The binder, a nanobody, covers a surface of the hydrogenase maturation factor HypA (from unclassified Lachnospiraceae) built largely from loops, where nonpolar and aromatic side chains lie among charged ones. All structures and binding effects described here come from prediction, not from experiment.

Target sequence: MARQDKKGNSMHEMSYMVRMVNLAQKTVEKELAKEPALSFRVQKIVVQVGEMTGVIPMYLHRYYPEAIKGTHLEGSELETEDLPAMVQCLDCGTEYHPGVENDYSCPKCKSIQGKVTQGRDVLLKEVVLEDL

Starting binder: DVQLQESGGGSVQAGGSLTLSCTASGLKSDLYLMGWYRQAPGKERELIATIFGGYSTEYKDSVQGRFIITRDNTGDNTKSTVTLQMNRLKPEDTAVYYCNTLDFEDMKRTWGQGTRVTVSS

The two are predicted to dock like this:
Amino acid sequence: MARQDKKGNSMHEMSYMVRMVNLAQKTVEKELAKEPALSFRVQKIVVQVGEMTGVIPMYLHRYYPEAIKGTHLEGSELETEDLPAMVQCLDCGTEYHPGVENDYSCPKCKSIQGKVTQGRDVLLKEVVLEDL
Amino acid sequence: DVQLQESGGGSVQAGGSLTLSCTASGLKSDLYLMGWYRQAPGKERELIATIFGGYSTEYKDSVQGRFIITRDNTGDNTKSTVTLQMNRLKPEDTAVYYCNTLDFEDMKRTWGQGTRVTVSS
């Protein structure tokens, strides 16, 4: 597999990974603030990777062990899921998946004028805890 | 400004293979979709294959399983090369093939000049 080893690309995946870990750590801290006596560990986090981000999940998995050091996430696993692109047509309001079958345009009115509504980002979907 | 240069067109007998290449330059971001269209004589131009993010590919049913699109972003992030491997070619694949980019920031498209593929019986 040929990975483009550009400064921007490598920092792209690492930035997303650090951001997701920080959000997950904040979630855990909120749970502990509510019930400090809870005994649990983080089993995994689930991260959705937007189709339009160009993020390669293998590099997120590579960075994860380093990114979780010193956090409540140590020892946990990373799960990634694809998040498809969605566009809302600016002419008729139809929301659609841009793809080959619709020539990346609105399937109802064929307009190419659209606003991306999903798939441009990396999102923290879930932090899965395990009772100890 | 985005610029596209295509190559690899030519003539081949049915059952043969050809590889098309497209080099894009002047890319401002990494949010470009790259793809291949084709236009047979007397027909409308049709989108047949796309690639996004280096590995997210989609194909028209008529070429699925025969054509393979790949992308190589070597060098810097302002340049990209896309390859279309065309296998088990049929006479109905005869067309001018166009490279295209779609910029998801403003939904604007850029077209190459086209490269001719002729598949004879």

Residues are numbered sequentially along each chain, without an antibody numbering scheme. At the start, binder Leu33, Leu47, Thr50, Leu102 and Phe104 surround target Tyr104, while binder Leu31, Phe52 and Phe104 meet target Met52. All mutations are in the binder, and each round builds on the parent sequence, the best design so far.

## Round 1: Position 52

Phe52→Leu is predicted to boost binding. In CDR2, phenylalanine rests on target Glu51 and Met52, whereas the smaller leucine keeps only Met52. The binder shifts and its Lys60 gains a salt bridge to target Glu101, so the benefit may come from repositioning. The mutation is carried forward.

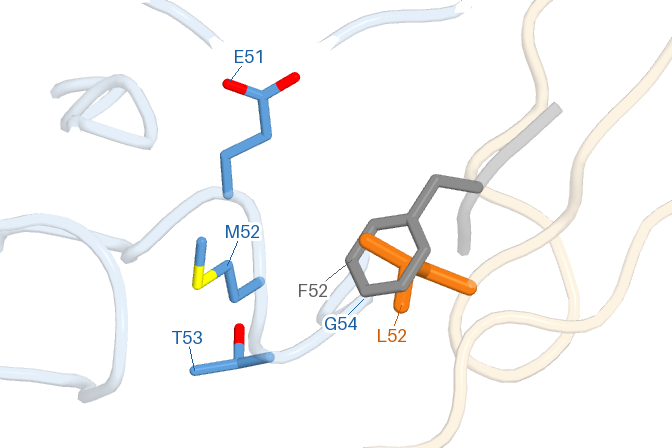
Phe52→Leu near target Glu51 and Met52, with the old side chain gray, the new one orange and target residues blue. Dashes in these pictures mark polar contacts in a single prediction; the discussion ignores those that don't recur across predictions.

## Round 2: Positions 53 and 104

Gly53→Arg + Phe104→Leu is predicted to weaken binding sharply. In the parent sequence, Gly53 in CDR2 has no consistent partner, while Phe104 in CDR3 lies against target Met52 and Tyr104. The variant cannot be placed reliably on the target, and the two effects cannot be separated here. Both mutations are dropped.

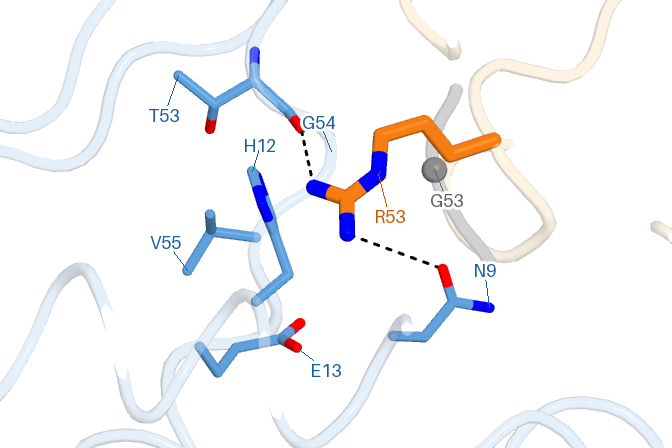
Gly53→Arg with target Asn9, His12 and Glu13.

## Round 3: Positions 52 and 58

With Leu52→Arg + Glu58→Leu, the modelled interface deteriorates severely. In CDR2, Leu52 originally touches target Met52, and Glu58 hydrogen-bonds to target Tyr104 and the Val100 backbone. No dependable binding geometry emerges for the variant, which is discarded. Placing a charge beside methionine or removing those hydrogen bonds could each be responsible.

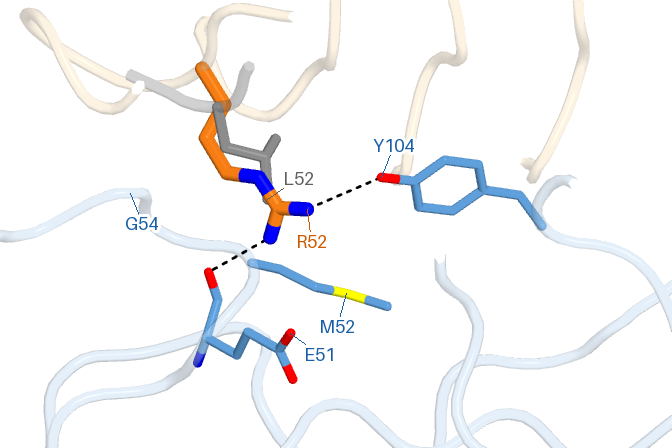
Leu52→Arg with target Glu51, Met52 and Tyr104.

## Round 4: Positions 30 and 53

Asp30→Gln + Gly53→Leu is predicted to be very harmful. Asp30 in CDR1 only grazes target His12, and binder Gly53 holds no lasting contact, so the old contacts do not explain the loss. The variant's placement is uncertain, and the parent sequence stands.

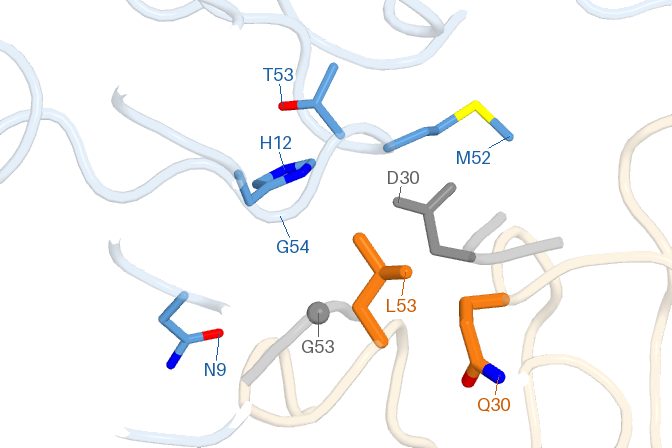
Asp30→Gln + Gly53→Leu with target Asn9, His12 and Met52.

## Round 5: Positions 53 and 59

Gly53→Leu + Tyr59→His is predicted to diminish binding greatly. Tyr59 in CDR2 merely brushes target Val100, yet the variant has no reliable orientation and is rejected. Binder position 53 may need glycine's small size or backbone freedom, although none of these variants changes it alone.

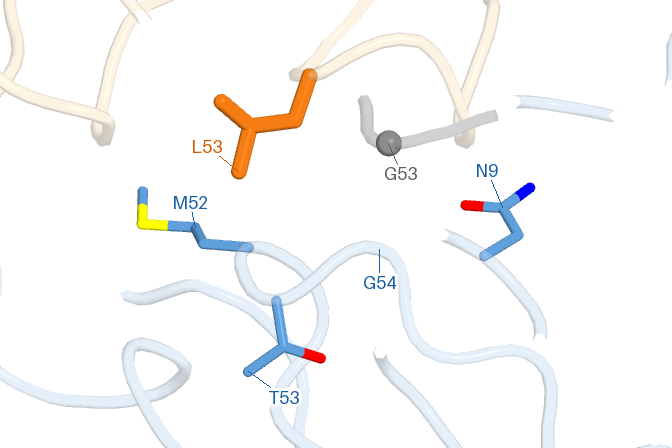
Gly53→Leu with target Met52, Thr53 and Gly54.

## Round 6: Position 104

Phe104→Leu alone is predicted to weaken binding severely. Without the ring that spans target Met52 and Tyr104, the binder has no well-defined placement, suggesting that leucine fills too little space in this parent sequence. This mutation could account for round 2 without any contribution from binder Arg53. Phenylalanine stays.

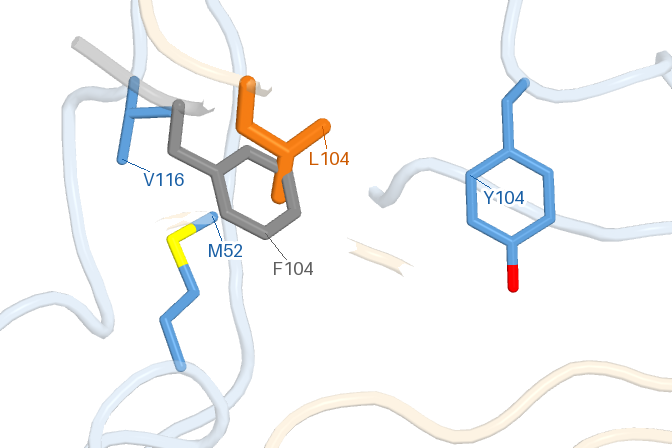
Phe104→Leu with target Met52, Tyr104 and Val116.

## Round 7: Positions 56 and 107

With Ser56→Tyr + Met107→Asn, the modelled interface improves. Ser56 in CDR2 scarcely reaches target Glu51, but the longer tyrosine lies against both Glu51 and Asp82 and hydrogen-bonds to Asp82. In CDR3, Met107 only skims target Tyr104, Ile112 and Gly114, whereas asparagine rests on Gln113 and hydrogen-bonds to the Gly114 backbone.

The binder shifts, and its Met34 and Gly35 gain backbone hydrogen bonds to target Tyr104, while its Leu52 leaves target Met52. Replacing marginal contacts with directional bonds plausibly helps, though the credit cannot be divided. Both mutations join the parent sequence.

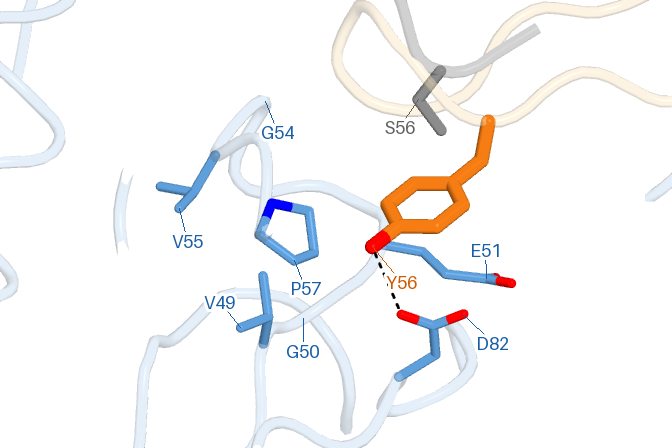
Ser56→Tyr with target Glu51 and Asp82.

## Round 8: Positions 30 and 31

Asp30→Ser + Leu31→Pro is predicted to be harmful. Neither residue at CDR1 position 30 engages the target consistently. Leu31 contacts target Met52, Val116 and Arg120, and proline gives up Val116. The binder moves and loses the backbone bonds from its Met34 and Gly35 to target Tyr104, perhaps because proline constrains the loop. Neither mutation is kept.

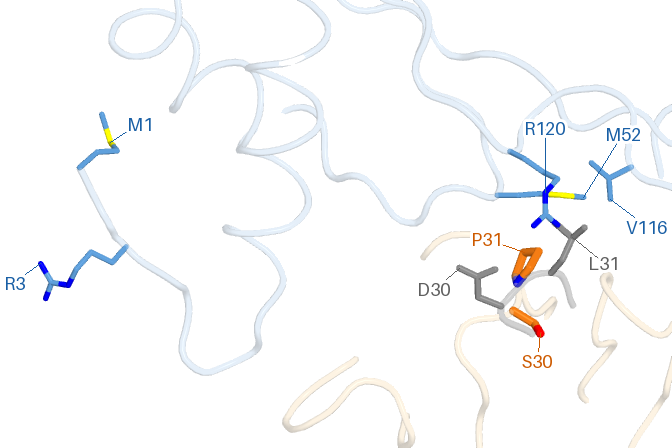
Asp30→Ser + Leu31→Pro with target Met52, Val116 and Arg120.

## Round 9: Positions 35 and 55

Gly35→Pro + Tyr55→His is predicted to diminish binding substantially. Proline in CDR1 touches target Tyr104 but, lacking an amide hydrogen, does not reproduce glycine's backbone bond, and binder Met34 loses its bond too. In CDR2, tyrosine's packing against target Ile56 gives way to a faint histidine contact with Val55. Either loss could matter, and the pair is discarded.

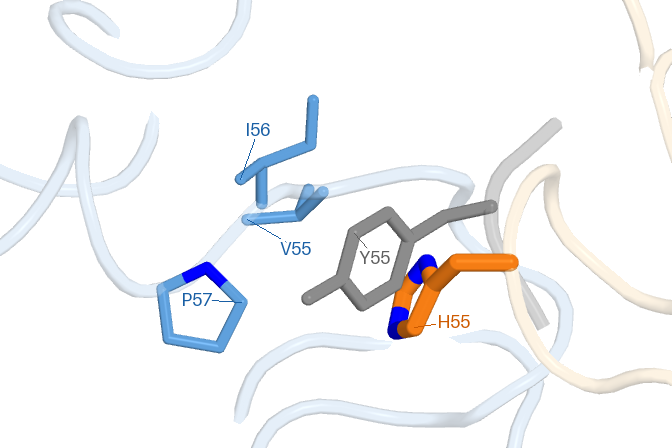
Tyr55→His with target Val55, Ile56 and Pro57.

## Round 10: Positions 55 and 107

Tyr55→Phe + Asn107→Asp is predicted to be strongly harmful. The parent sequence sets Tyr55 against target Ile56 and bonds Asn107 to the target Gly114 backbone, while the variant yields no trustworthy complex. Aspartate lacks asparagine's hydrogen-bond donor, which may be the cause, but the missing tyrosine hydroxyl cannot be excluded. Both mutations are dropped.

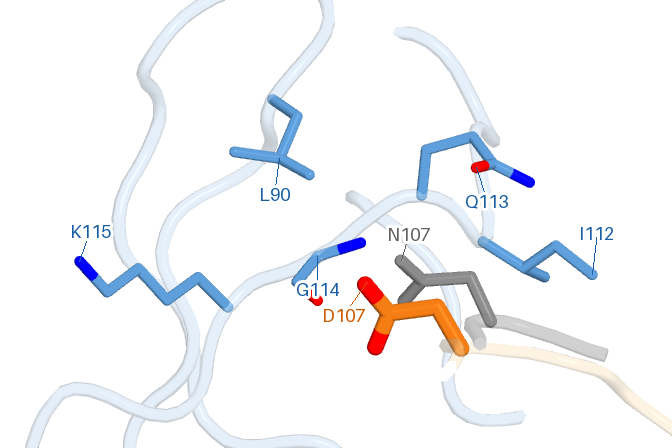
Asn107→Asp, overlaid on the parent sequence's pose, with target Ile112, Gln113 and Gly114.

## Round 11: Positions 50 and 56

After Thr50→Tyr + Tyr56→Val, the modelled interface deteriorates markedly. At CDR2 position 50, tyrosine loses threonine's hydrogen bond to target Tyr104, bonding instead to His97 and the Pro98 backbone and packing more widely. Binder Val56 keeps target Glu51 but no longer reaches Asp82. The added contacts apparently fail to replace the original ones, and the parent sequence is retained.

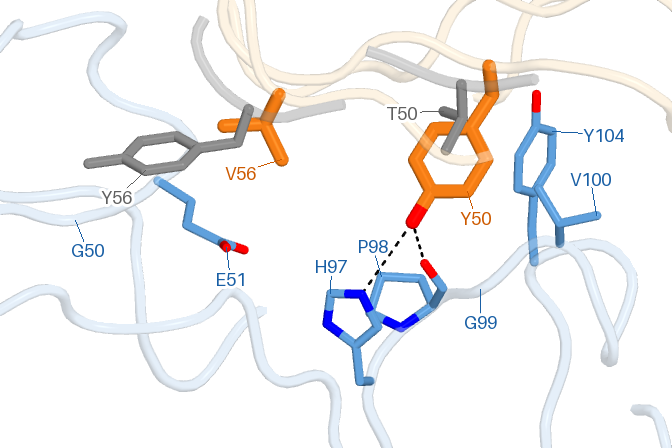
Thr50→Tyr + Tyr56→Val with target Glu51, His97, Pro98 and Tyr104.

## Round 12: Position 56

Tyr56→Lys is predicted to weaken binding. Lysine still lies along target Glu51 but loses both the packing and the hydrogen bond at Asp82, and forms no salt bridge with either. This acidic patch seems to suit a rigid ring with a hydroxyl better than a flexible positive charge. Tyrosine stays.

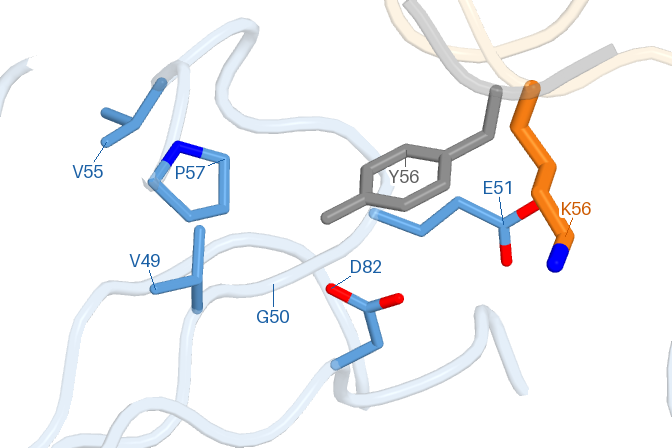
Tyr56→Lys with target Glu51 and Asp82.

## Round 13: Position 107

Asn107→Ser is predicted to diminish binding sharply. Serine preserves the contact with target Gln113, but its hydrogen bond goes to the backbone of Ile112 instead of Gly114. Binder Lys60 also loses its bond to the target Val100 backbone. Asparagine is kept, and its particular reach appears to matter more than polarity alone.

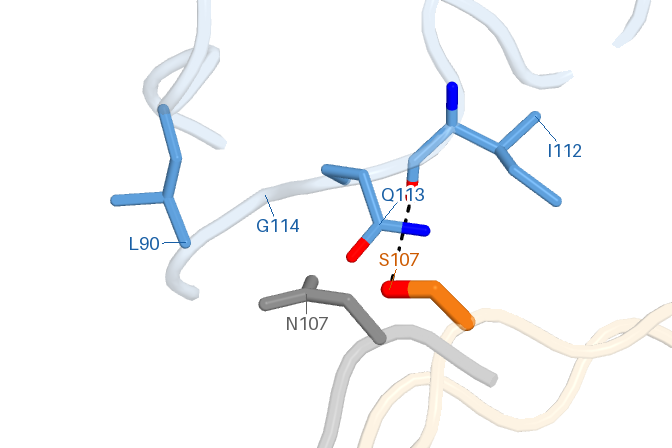
Asn107→Ser with target Ile112, Gln113 and Gly114.

## Round 14: Position 52

With Leu52→Gln, the modelled interface deteriorates. Leucine's packing against target Glu51 is exchanged for a hydrogen bond to the Pro98 backbone, and binder Thr50 loses its bond to target Tyr104. The site probably prefers a nonpolar side chain, and glutamine is not adopted.

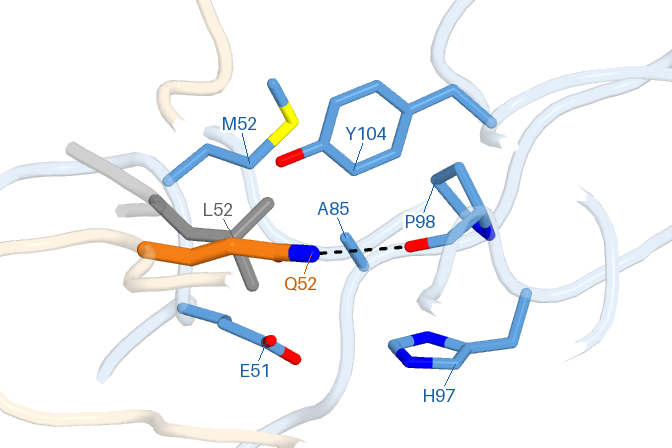
Leu52→Gln with target Glu51, Pro98 and Tyr104.

## Round 15: Positions 52 and 104

Leu52→Phe + Phe104→Leu is predicted to strengthen binding. Where leucine meets only target Glu51, the restored Phe52 also reaches target Met52, Ala85 and His97. Binder Leu104 keeps target Met52 and Val116 while releasing Val87 and Pro98.

The contrast with rounds 1 and 6 shows that context matters. Both positions border target Met52, so one ring and one leucine may fit better than two of either, although the round 7 mutations could also alter the preference. Both changes are kept.

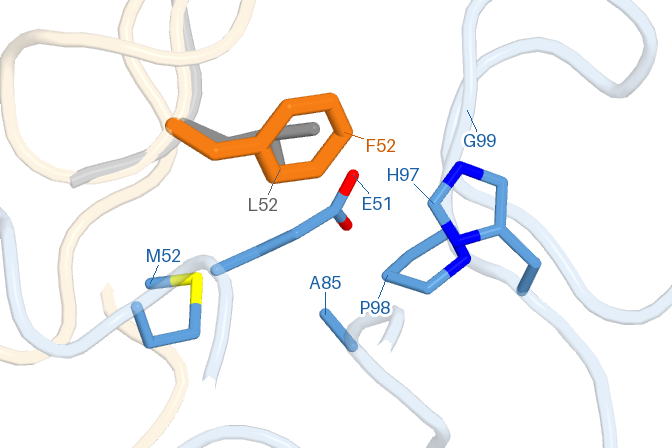
Leu52→Phe with target Glu51, Met52, Ala85 and His97.

## What the target favors

The best design comes from round 15. It differs from the start by Ser56→Tyr + Phe104→Leu + Met107→Asn and is predicted to bind far better, with a confidently modelled interface.

Final binder: DVQLQESGGGSVQAGGSLTLSCTASGLKSDLYLMGWYRQAPGKERELIATIFGGYYTEYKDSVQGRFIITRDNTGDNTKSTVTLQMNRLKPEDTAVYYCNTLDLEDNKRTWGQGTRVTVSS

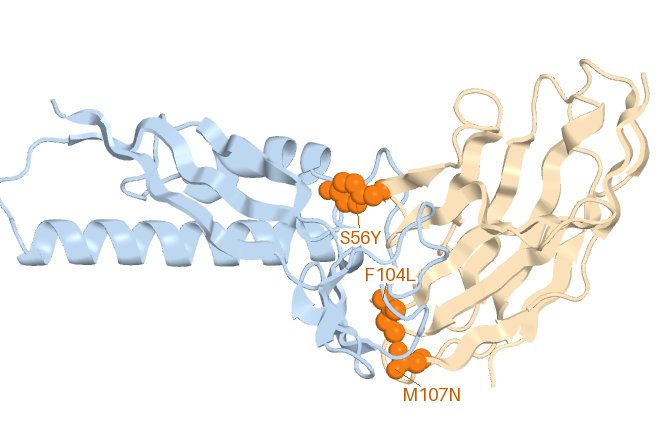
The final complex, with the target pale blue, the binder pale orange and side chains that differ from the start as orange spheres.

The predictions favor a binder that encloses target Tyr104 with leucines at 33, 47 and 102, and hydrogen-bonds to it through Thr50 and the backbone of Met34 and Gly35. Around target Met52, they favor nonpolar side chains at binder positions 31, 52 and 104, with the last two best chosen together as one phenylalanine and one leucine.

Around this core, they favor precise pairings: binder Tyr56 with target Asp82, binder Asn107 with the target Gly114 backbone, and binder Tyr55 with target Ile56. Binder Glu58 and Lys60 hold the target Val100 backbone.

The predictions disfavor glutamine at binder position 52, lysine at 56 and serine at 107. Evidence from paired mutations also argues, less firmly, against proline at 31 or 35, a bulky residue at 50, a charge at 52 or 107, and large replacements for Gly53.